# Side-chain swaps in an antibody Fv against a DUF4911 protein

The target is a DUF4911 domain-containing protein from Bacteroidota.

Target sequence: MKDKPHFYWKAYCNKERHVAIHQIESIVNQYGFITDFHMFSDMELNLKIEIAENKITRLYEALNEYMETGKYTDNGTQSTTERLIMLNITFTGSTGNLKIEIPDVPG

Starting Fv, with VH and VL each numbered sequentially: VH: EVQLVESGGGLVQPGGSLRLSCAASGYTLSLVNFHWVRQAPGKGLEWVGYNNQRTGNTNYNEKFKGRFTISSDKSKNTAYLQMNSLRAEDTAVYYCSRTTLSLPLAYWGQGTLVTVSS VL: DIQMTQSPSSLSASVGDRVTITCRASQAIDKDLAWYQQKPGKAPKLLIYSASSLQTGVPSRFSGSGSGTDFTLTISSLQPEDFATYYCQEYLTYPLTFGQGTKVEIK

Modelled complex:
């Protein structure tokens, strides 16, 4: 793990996991890019997102339009400094009947 | 258009070493990991491991751990497979491939042949 | 590790035939299953991801189904260019594992 996230966001998605992941990827790629991801079960996904600071509010708005995304306070900056977001997503539309063995730590 | 080009294959004696390269071009923001997959002549596909070029994270098929090392150079958009202590059974075509969050191994190079023979 | 078992190992078929290939995972993998086509001397080509989603540019005669442990690739009307070897592959956990392949040959 190279850098600690500057933001931690929590989201809940009521859509089928495989469809939702495709759409979330599309949304994120409009504003930033995914540098890492981990699926802990059929109900929980973490994404690491690199994004210019001045695009974070737009990303938040687009994600929140698609799925309930926790509160975010716009700091009003015009900075292009790269920021790291950890996005945790719970899929409420999943069956919950799959146990995924936790993968080895990447590295 | 995403393109992957492997290089560095060839004939090597048992116990030898070889370094394969996978140069990527036509980049998209969704491409997260470089994977290496090999295929022995007349056999099926076997996953070797991956490297995340942004984080440096790796994961290996345990069969190869200790002998093979996967790395990348972010500035060159290139992944590497260092193979040491090669054996005849390592003879195979080695492919690099890339995934996105939503797609498994969607992008493949042409492969590079490694022949381990005395 | 997850073991992927394909059936049959090979089959002979004529142009126009309906072809069915099955794949069984040794433990549940939800819909995290892909199908690949490989022709001699070529790299594998992704056909199906998420068990049933068609990759861009893949003809609609290809379809996939299944969830959990049992999966099927179907070619509804075999064409001359479909004579190839087909692989299933799970991508739920590491190590990623492939089925042993199914060779589809001209009858």
């Amino acid at each position: 793990m190279k850098d600690k996230p500057h933001f931690y966001w929590k989201a809940y998605c009521n859509k089928e996991r495989h469809v939702a992941i495709h759409q979330i990827e599309s949304i994120v790629n409009q504003y930033g890019f995914i540098t890492d991801f981990h699926m802990f079960s059929d109900m929980e996904l973490n994404l690491k997102i690199e994004i210019a600071e001045n695009k974070i509010t737009r990303l938040y708005e687009a994600l929140n339009e698609y799925m309930e995304t926790g509160k975010y306070t716009d700091n009003g900056t015009q900075s292009t400094t790269e920021r790291l977001i950890m996005l945790n997503i719970t899929f409420t539309g999943s069956t919950g009947n799959l146990k995924i063995e936790i993968p080895d730590v990447p590295g | 258009e995403v393109q992957l080009v492997e290089s560095g294959g060839g004939l090597v004696q048992p116990g030898g070493s070889l370094r394969l390269s996978c140069a990527a071009s036509g980049y998209t923001l969704s491409l997260v990991n470089f994977h290496w997959v090999r295929q022995a002549p007349g056999k099926g596909l076997e996953w070797v491991g991956y490297n995340n070029q942004r984080t440096g994270n790796t994961n290996y098929n345990e069969k190869f751990k200790g002998r093979f090392t996967i790395s990348s150079d972010k500035s060159k958009n290139t992944a590497y497979l260092q193979m040491n202590s090669l054996r005849a059974e390592d003879t195979a075509v080695y492919y690099c491939s890339r995934t996105t969050l939503s797609l498994p191994l969607a992008y493949w190079g042409q492969g590079t042949l490694v022949t381990v023979s005395s | 590790d997850i073991q992927m078992t394909q059936s049959p190992s090979s089959l002979s078929a004529s142009v126009g035939d309906r072809v069915t290939i099955t794949c069984r995972a040794s433990q549940a993998i939800d819909k995290d299953l892909a199908w690949y086509q490989q022709k001699p001397g070529k790299a594998p080509k992704l056909l199906i991801y998420s068990a049933s989603s068609l990759q861009t540019g893949v003809p609609s005669r290809f379809s996939g189904s299944g969830s959990g442990t049992d999966f099927t690739l179907t070619i509804s009307s075999l064409q001359p260019e479909d004579f190839a070897t087909y692989y299933c592959q799970e991508y739920l956990t590491y190590p990623l594992t492939f089925g042993q392949g199914t060779k589809v040959e001209i009858k």

All structures here are computed, so every effect on binding is a prediction rather than a measurement.

## VH S102Y

VH S102, in CDR-H3, lies against target H22 and hydrogen-bonds to target E25 through both side chain and backbone. Swapping it for tyrosine is predicted to weaken binding greatly, and the starting design remains the parent sequence. The mutant has no reliable pose; a bulky ring probably cannot reproduce serine's close approach to the carboxylate.

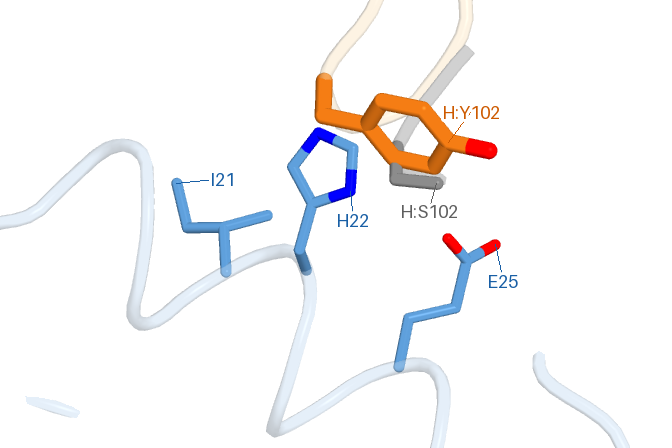
VH S102Y, with the old side chain in gray, the new one in orange and target I21, H22 and E25 in blue. Dashes in these pictures mark polar contacts in a single prediction; only those that persist from model to model count as bonds in the text.

## VH L29R/S30G

In CDR-H1, VH L29 rests on target F33, and VH S30 hydrogen-bonds to target N29. With both swapped, predicted affinity rises sharply, and this mutant becomes the parent sequence.

VH R29 keeps the F33 contact and hydrogen-bonds to the backbone of target N29 and G32, while VH G30 makes no lasting contact. Elsewhere, VH T55 gains a hydrogen bond to target D36, and VH S102 loses its packing against target H22 and its backbone bond to E25. Arginine's combination of a greasy stem and polar tip may explain the gain, although glycine could also help by letting the loop adjust.

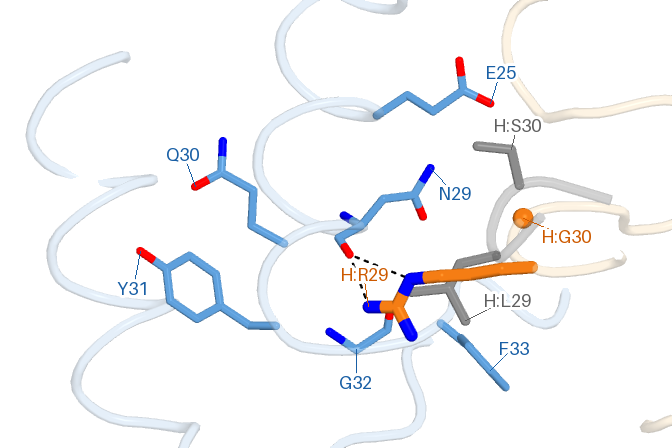
VH L29R/S30G beside target N29, G32 and F33.

## VL D32R

VL D32, in CDR-L1, forms a salt bridge with target R17 and both touches and hydrogen-bonds to target H18. The arginine mutant comes out far behind in the prediction and is dropped. It cannot be placed with confidence, plausibly because the swap puts a long, positive side chain next to target R17.

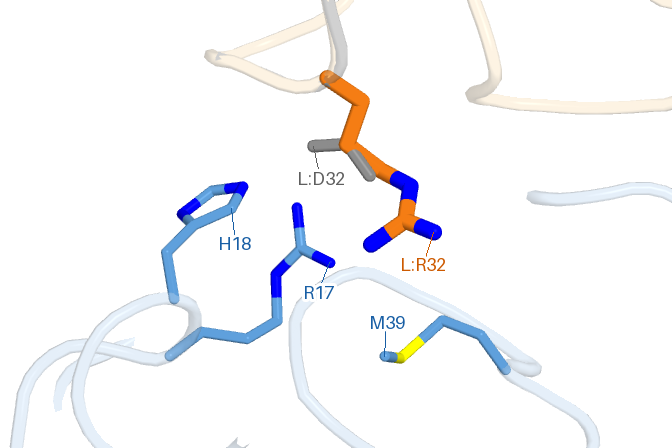
VL D32R laid onto the parent's pose, near target R17, H18 and M39.

## VL D30W

VL D30, in the same loop, also pairs with target R17 and lies against target H18 and L98. The modelled interface deteriorates with tryptophan, so aspartate stays. The indole touches target D42 in place of the former partners, which suggests that its bulk does not repay the lost salt bridge and packing.

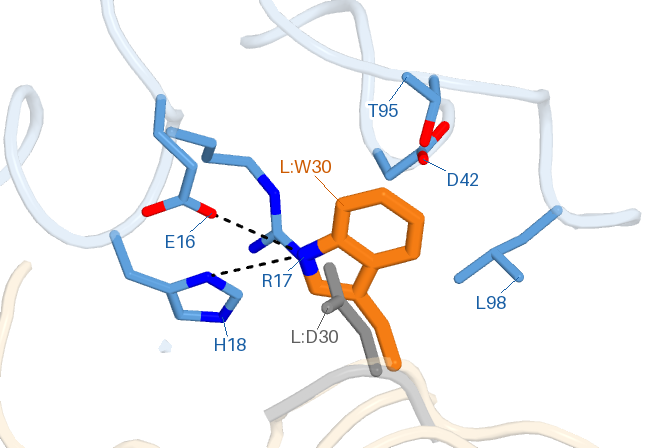
VL D30W with target R17, H18, D42 and L98.

## VH R29S / VL Y94R

VH R29 contacts target F33 and the backbone of target N29 and G32, whereas VL Y94, in CDR-L3, has no persistent partner. Predicted affinity falls when both are swapped, leaving the parent sequence unchanged. Neither new residue holds a target contact, and VL D30 no longer rests on target L98. Losing the VH arginine's reach is a likely cause, but the VL swap may contribute.

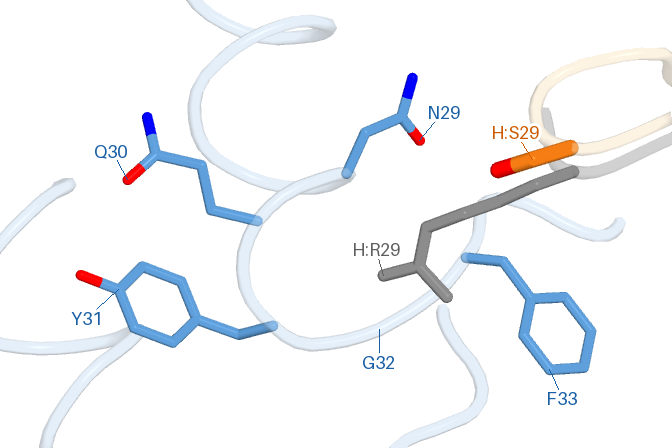
VH R29S near target N29, G32 and F33.

## VH N52Y / VL Y49K

VH N52, in CDR-H2, hydrogen-bonds to the target T35 backbone and to target D36, against which it also sits. Framework residue VL Y49 only grazes target H22. Together the swaps are predicted to weaken binding severely, and neither is kept. No dependable pose emerges. Tyrosine may crowd a polar site suited to asparagine, though its effect cannot be separated from the lysine's.

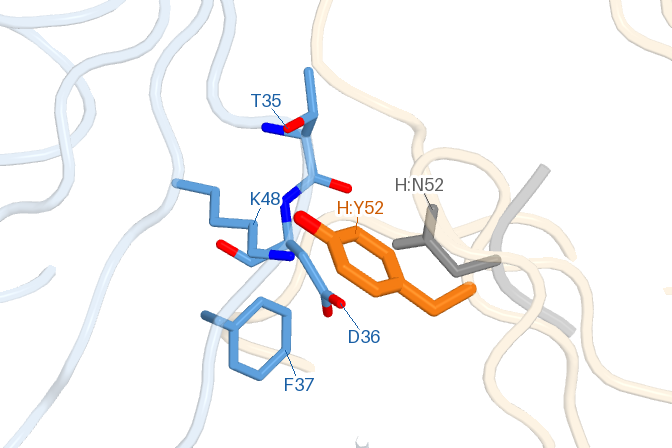
VH N52Y superimposed on the parent's pose, with target T35, D36, F37 and K48.

## VH L101P

VH L101, in CDR-H3, nestles among target I21, E25, I34, F37, L45 and L47, and its backbone hydrogen-bonds to E25. With proline, predicted affinity falls steeply, so leucine is retained. The mutant's placement is uncertain. Proline lacks both a backbone NH and leucine's reach, so it probably sacrifices the hydrogen bond and underfills this largely hydrophobic pocket.

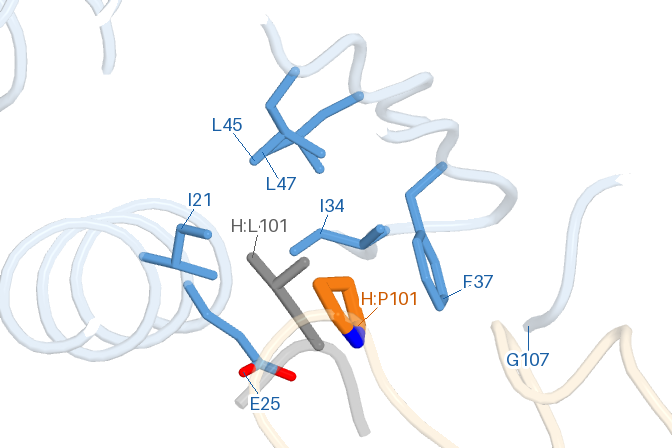
VH L101P with target I21, E25, I34, F37, L45 and L47.

## VH S102Y in the L29R/S30G background

In the current parent sequence, VH S102 makes only its side-chain hydrogen bond to target E25. Tyrosine again comes out far behind in the prediction and is discarded. This time the ring settles against target H22 and E25, but without the hydrogen bond. VH T100 also loses its bond to target E25, and VH L101 its contact with target I34, suggesting that bulk here unseats the neighboring loop residues.

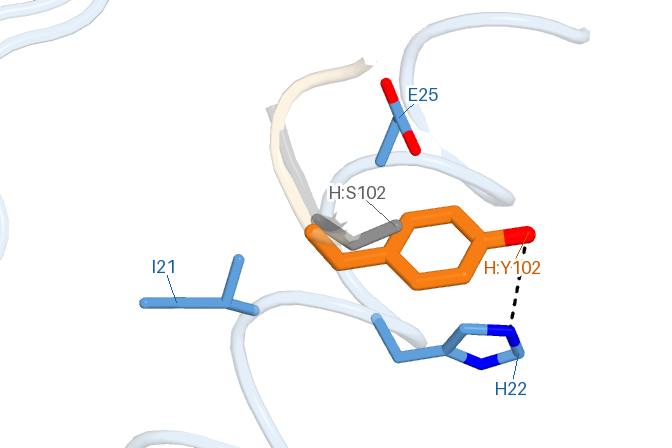
VH S102Y beside target I21, H22 and E25.

## VH R54N / VL L92F

VH R54, in CDR-H2, lies along target F33 and T35 and forms a salt bridge with target E50. VL L92, in CDR-L3, touches target I100. The modelled interface deteriorates greatly in this mutant, and the parent sequence stands.

VH N54 reaches only target T35, and VL F92 has no stable contact. VH T55 loses its bond to target D36, although VH S102 regains contact with target H22. Both swapped positions give up interactions, so either could be responsible.

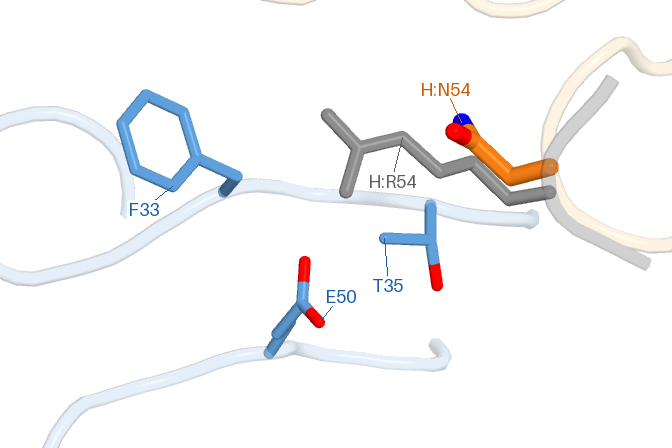
VH R54N with target F33, T35 and E50.

## VL D32N/S50T

VL D32 engages target R17 and H18, while VL S50, in CDR-L2, leans on that same histidine. These conservative swaps are predicted to weaken binding substantially and are not carried forward. VL N32 still hydrogen-bonds to target H18, and VL T50 still touches it, but the salt bridge to target R17 disappears, as does the bond from VH T55 to target D36. Together with VL D32R, this points to a need for negative charge, though the threonine is not tested alone.

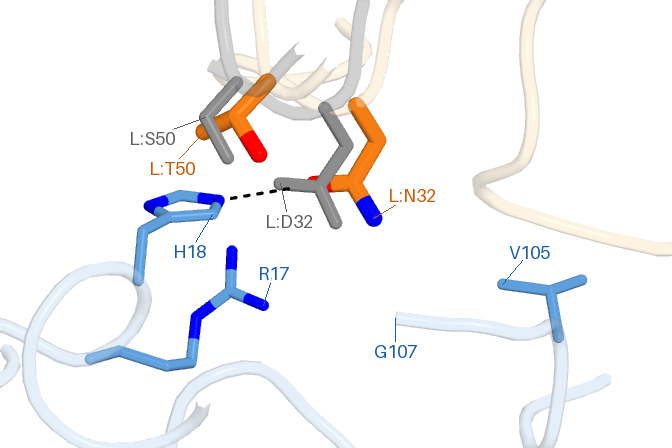
VL D32N/S50T near target R17 and H18.

## VH R54H / VL S50R

VH R54 spans target F33, T35 and E50, and VL S50 abuts target H18. Swapping them for histidine and arginine, respectively, makes predicted affinity fall sharply, so the parent sequence is kept. VH H54 retains only target T35, VL R50 stays against target H18, and VH T55 again loses its bond to target D36. As with VH R54N, the missing salt bridge and F33 contact may matter; added positive charge near target R17 could also hurt.

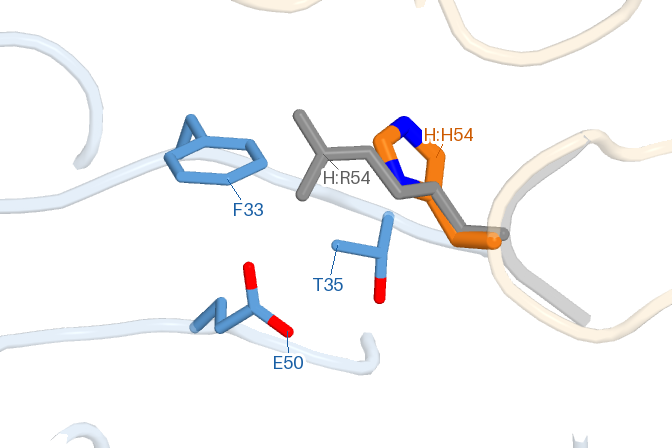
VH R54H beside target F33, T35 and E50.

## VH L101I / VL K31S

VH L101 occupies the target's hydrophobic pocket, and VL K31, in CDR-L1, rests against target H18. This mutant comes out far behind in the prediction and is set aside. VH I101 stays in the pocket but loses target L45 and the backbone bond to target E25, while VL S31 merely brushes target H18. This mutant alone cannot show which loss matters more.

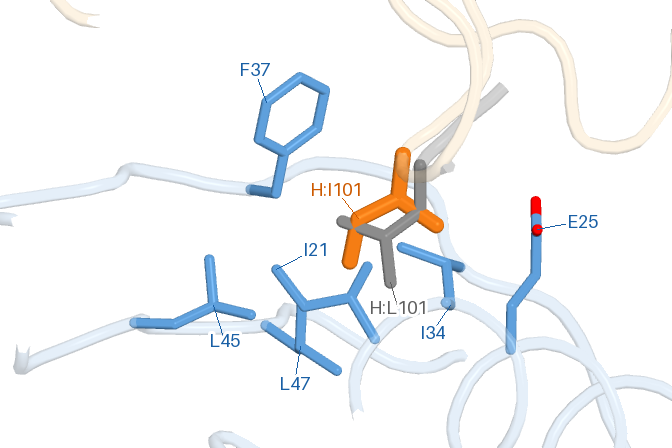
VH L101I among target I21, E25, I34, F37, L45 and L47.

## VH L101I

Here VH L101, whose partners include target L45 and E25, is swapped with VL K31 left intact. The modelled interface again deteriorates severely, and leucine stays. The same L45 contact and E25 backbone bond vanish, although VH S102 picks up target H22. Isoleucine alone is therefore enough for a large predicted loss, probably because branching next to the backbone changes how the residue seats in the pocket.

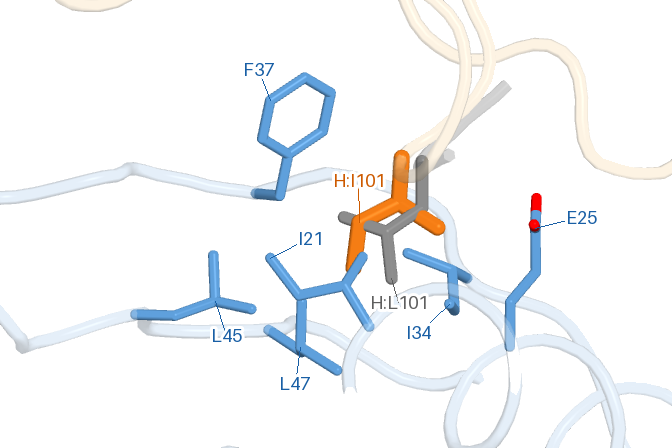
VH L101I with target E25, F37, L45 and L47.

## VH L101F

Phenylalanine replaces VH L101, which lines the pocket and bonds to target E25. Predicted affinity is essentially unchanged, and the parent sequence keeps leucine. VH F101 preserves all of leucine's contacts and adds target I24, while VH S102 recovers its backbone bond to target E25. The pocket seems to tolerate a larger residue that still reaches target L45 and preserves the backbone bond, but the extra contacts bring no evident gain.

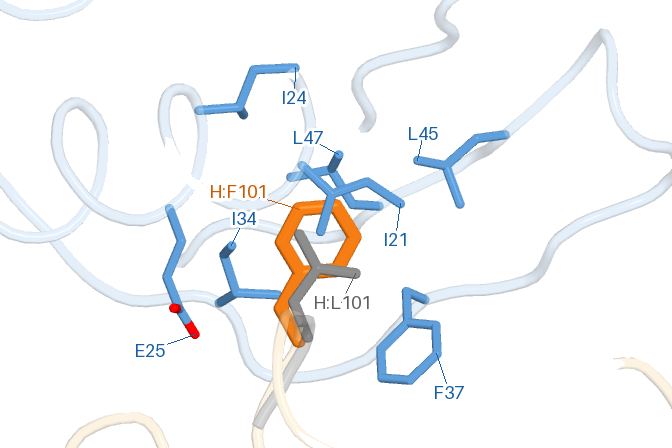
VH L101F among target I21, I24, E25, F37 and L45.

## VH T99N

VH T99, in CDR-H3, has no consistent contact with the target. Asparagine is predicted to strengthen binding, and the mutant becomes the parent sequence. VH N99 only skims target F37, too little to explain the gain; an effect on loop shape is possible.

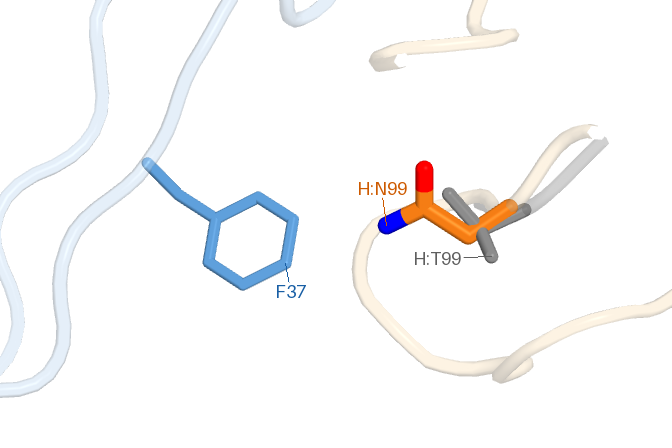
VH T99N near target F37.

## Overall design and target preferences

The best design carries VH L29R/S30G/T99N with VL unchanged. It comes out far ahead of the starting Fv in the prediction, with a confidently modelled interface.

Final sequence: VH: EVQLVESGGGLVQPGGSLRLSCAASGYTRGLVNFHWVRQAPGKGLEWVGYNNQRTGNTNYNEKFKGRFTISSDKSKNTAYLQMNSLRAEDTAVYYCSRNTLSLPLAYWGQGTLVTVSS VL: DIQMTQSPSSLSASVGDRVTITCRASQAIDKDLAWYQQKPGKAPKLLIYSASSLQTGVPSRFSGSGSGTDFTLTISSLQPEDFATYYCQEYLTYPLTFGQGTKVEIK

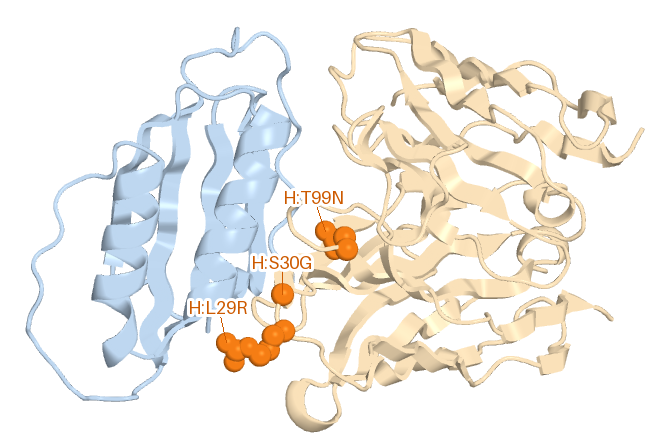
The final complex, with the target in pale blue, the binder in pale orange and side chains that differ from the start as orange spheres.

The predictions favor leucine or phenylalanine at VH 101, filling the pocket of target I21, I34, F37, L45 and L47. On either side, the small hydroxyl residues VH T100 and S102 hydrogen-bond to target E25, and asparagine is preferred over threonine at VH 99.

Around this core, the predictions favor complementary charges and compact polar groups: VL D30 and D32 facing target R17 and H18, VH R54 pairing with target E50, and VH N52, T55 and N57 bonding to target D36. VL L92 adds hydrophobic contact with target L98 and I100. VH R29 and G30 are favored as a pair, although in the final model the arginine keeps only its contact with target F33.

The swaps to avoid, as modelled, are proline or isoleucine at VH 101, tyrosine at VH 102, and those that remove the acids facing target R17. Enlarging VH N52 or shortening VH R54 also looks unfavorable, though that evidence comes only from paired swaps.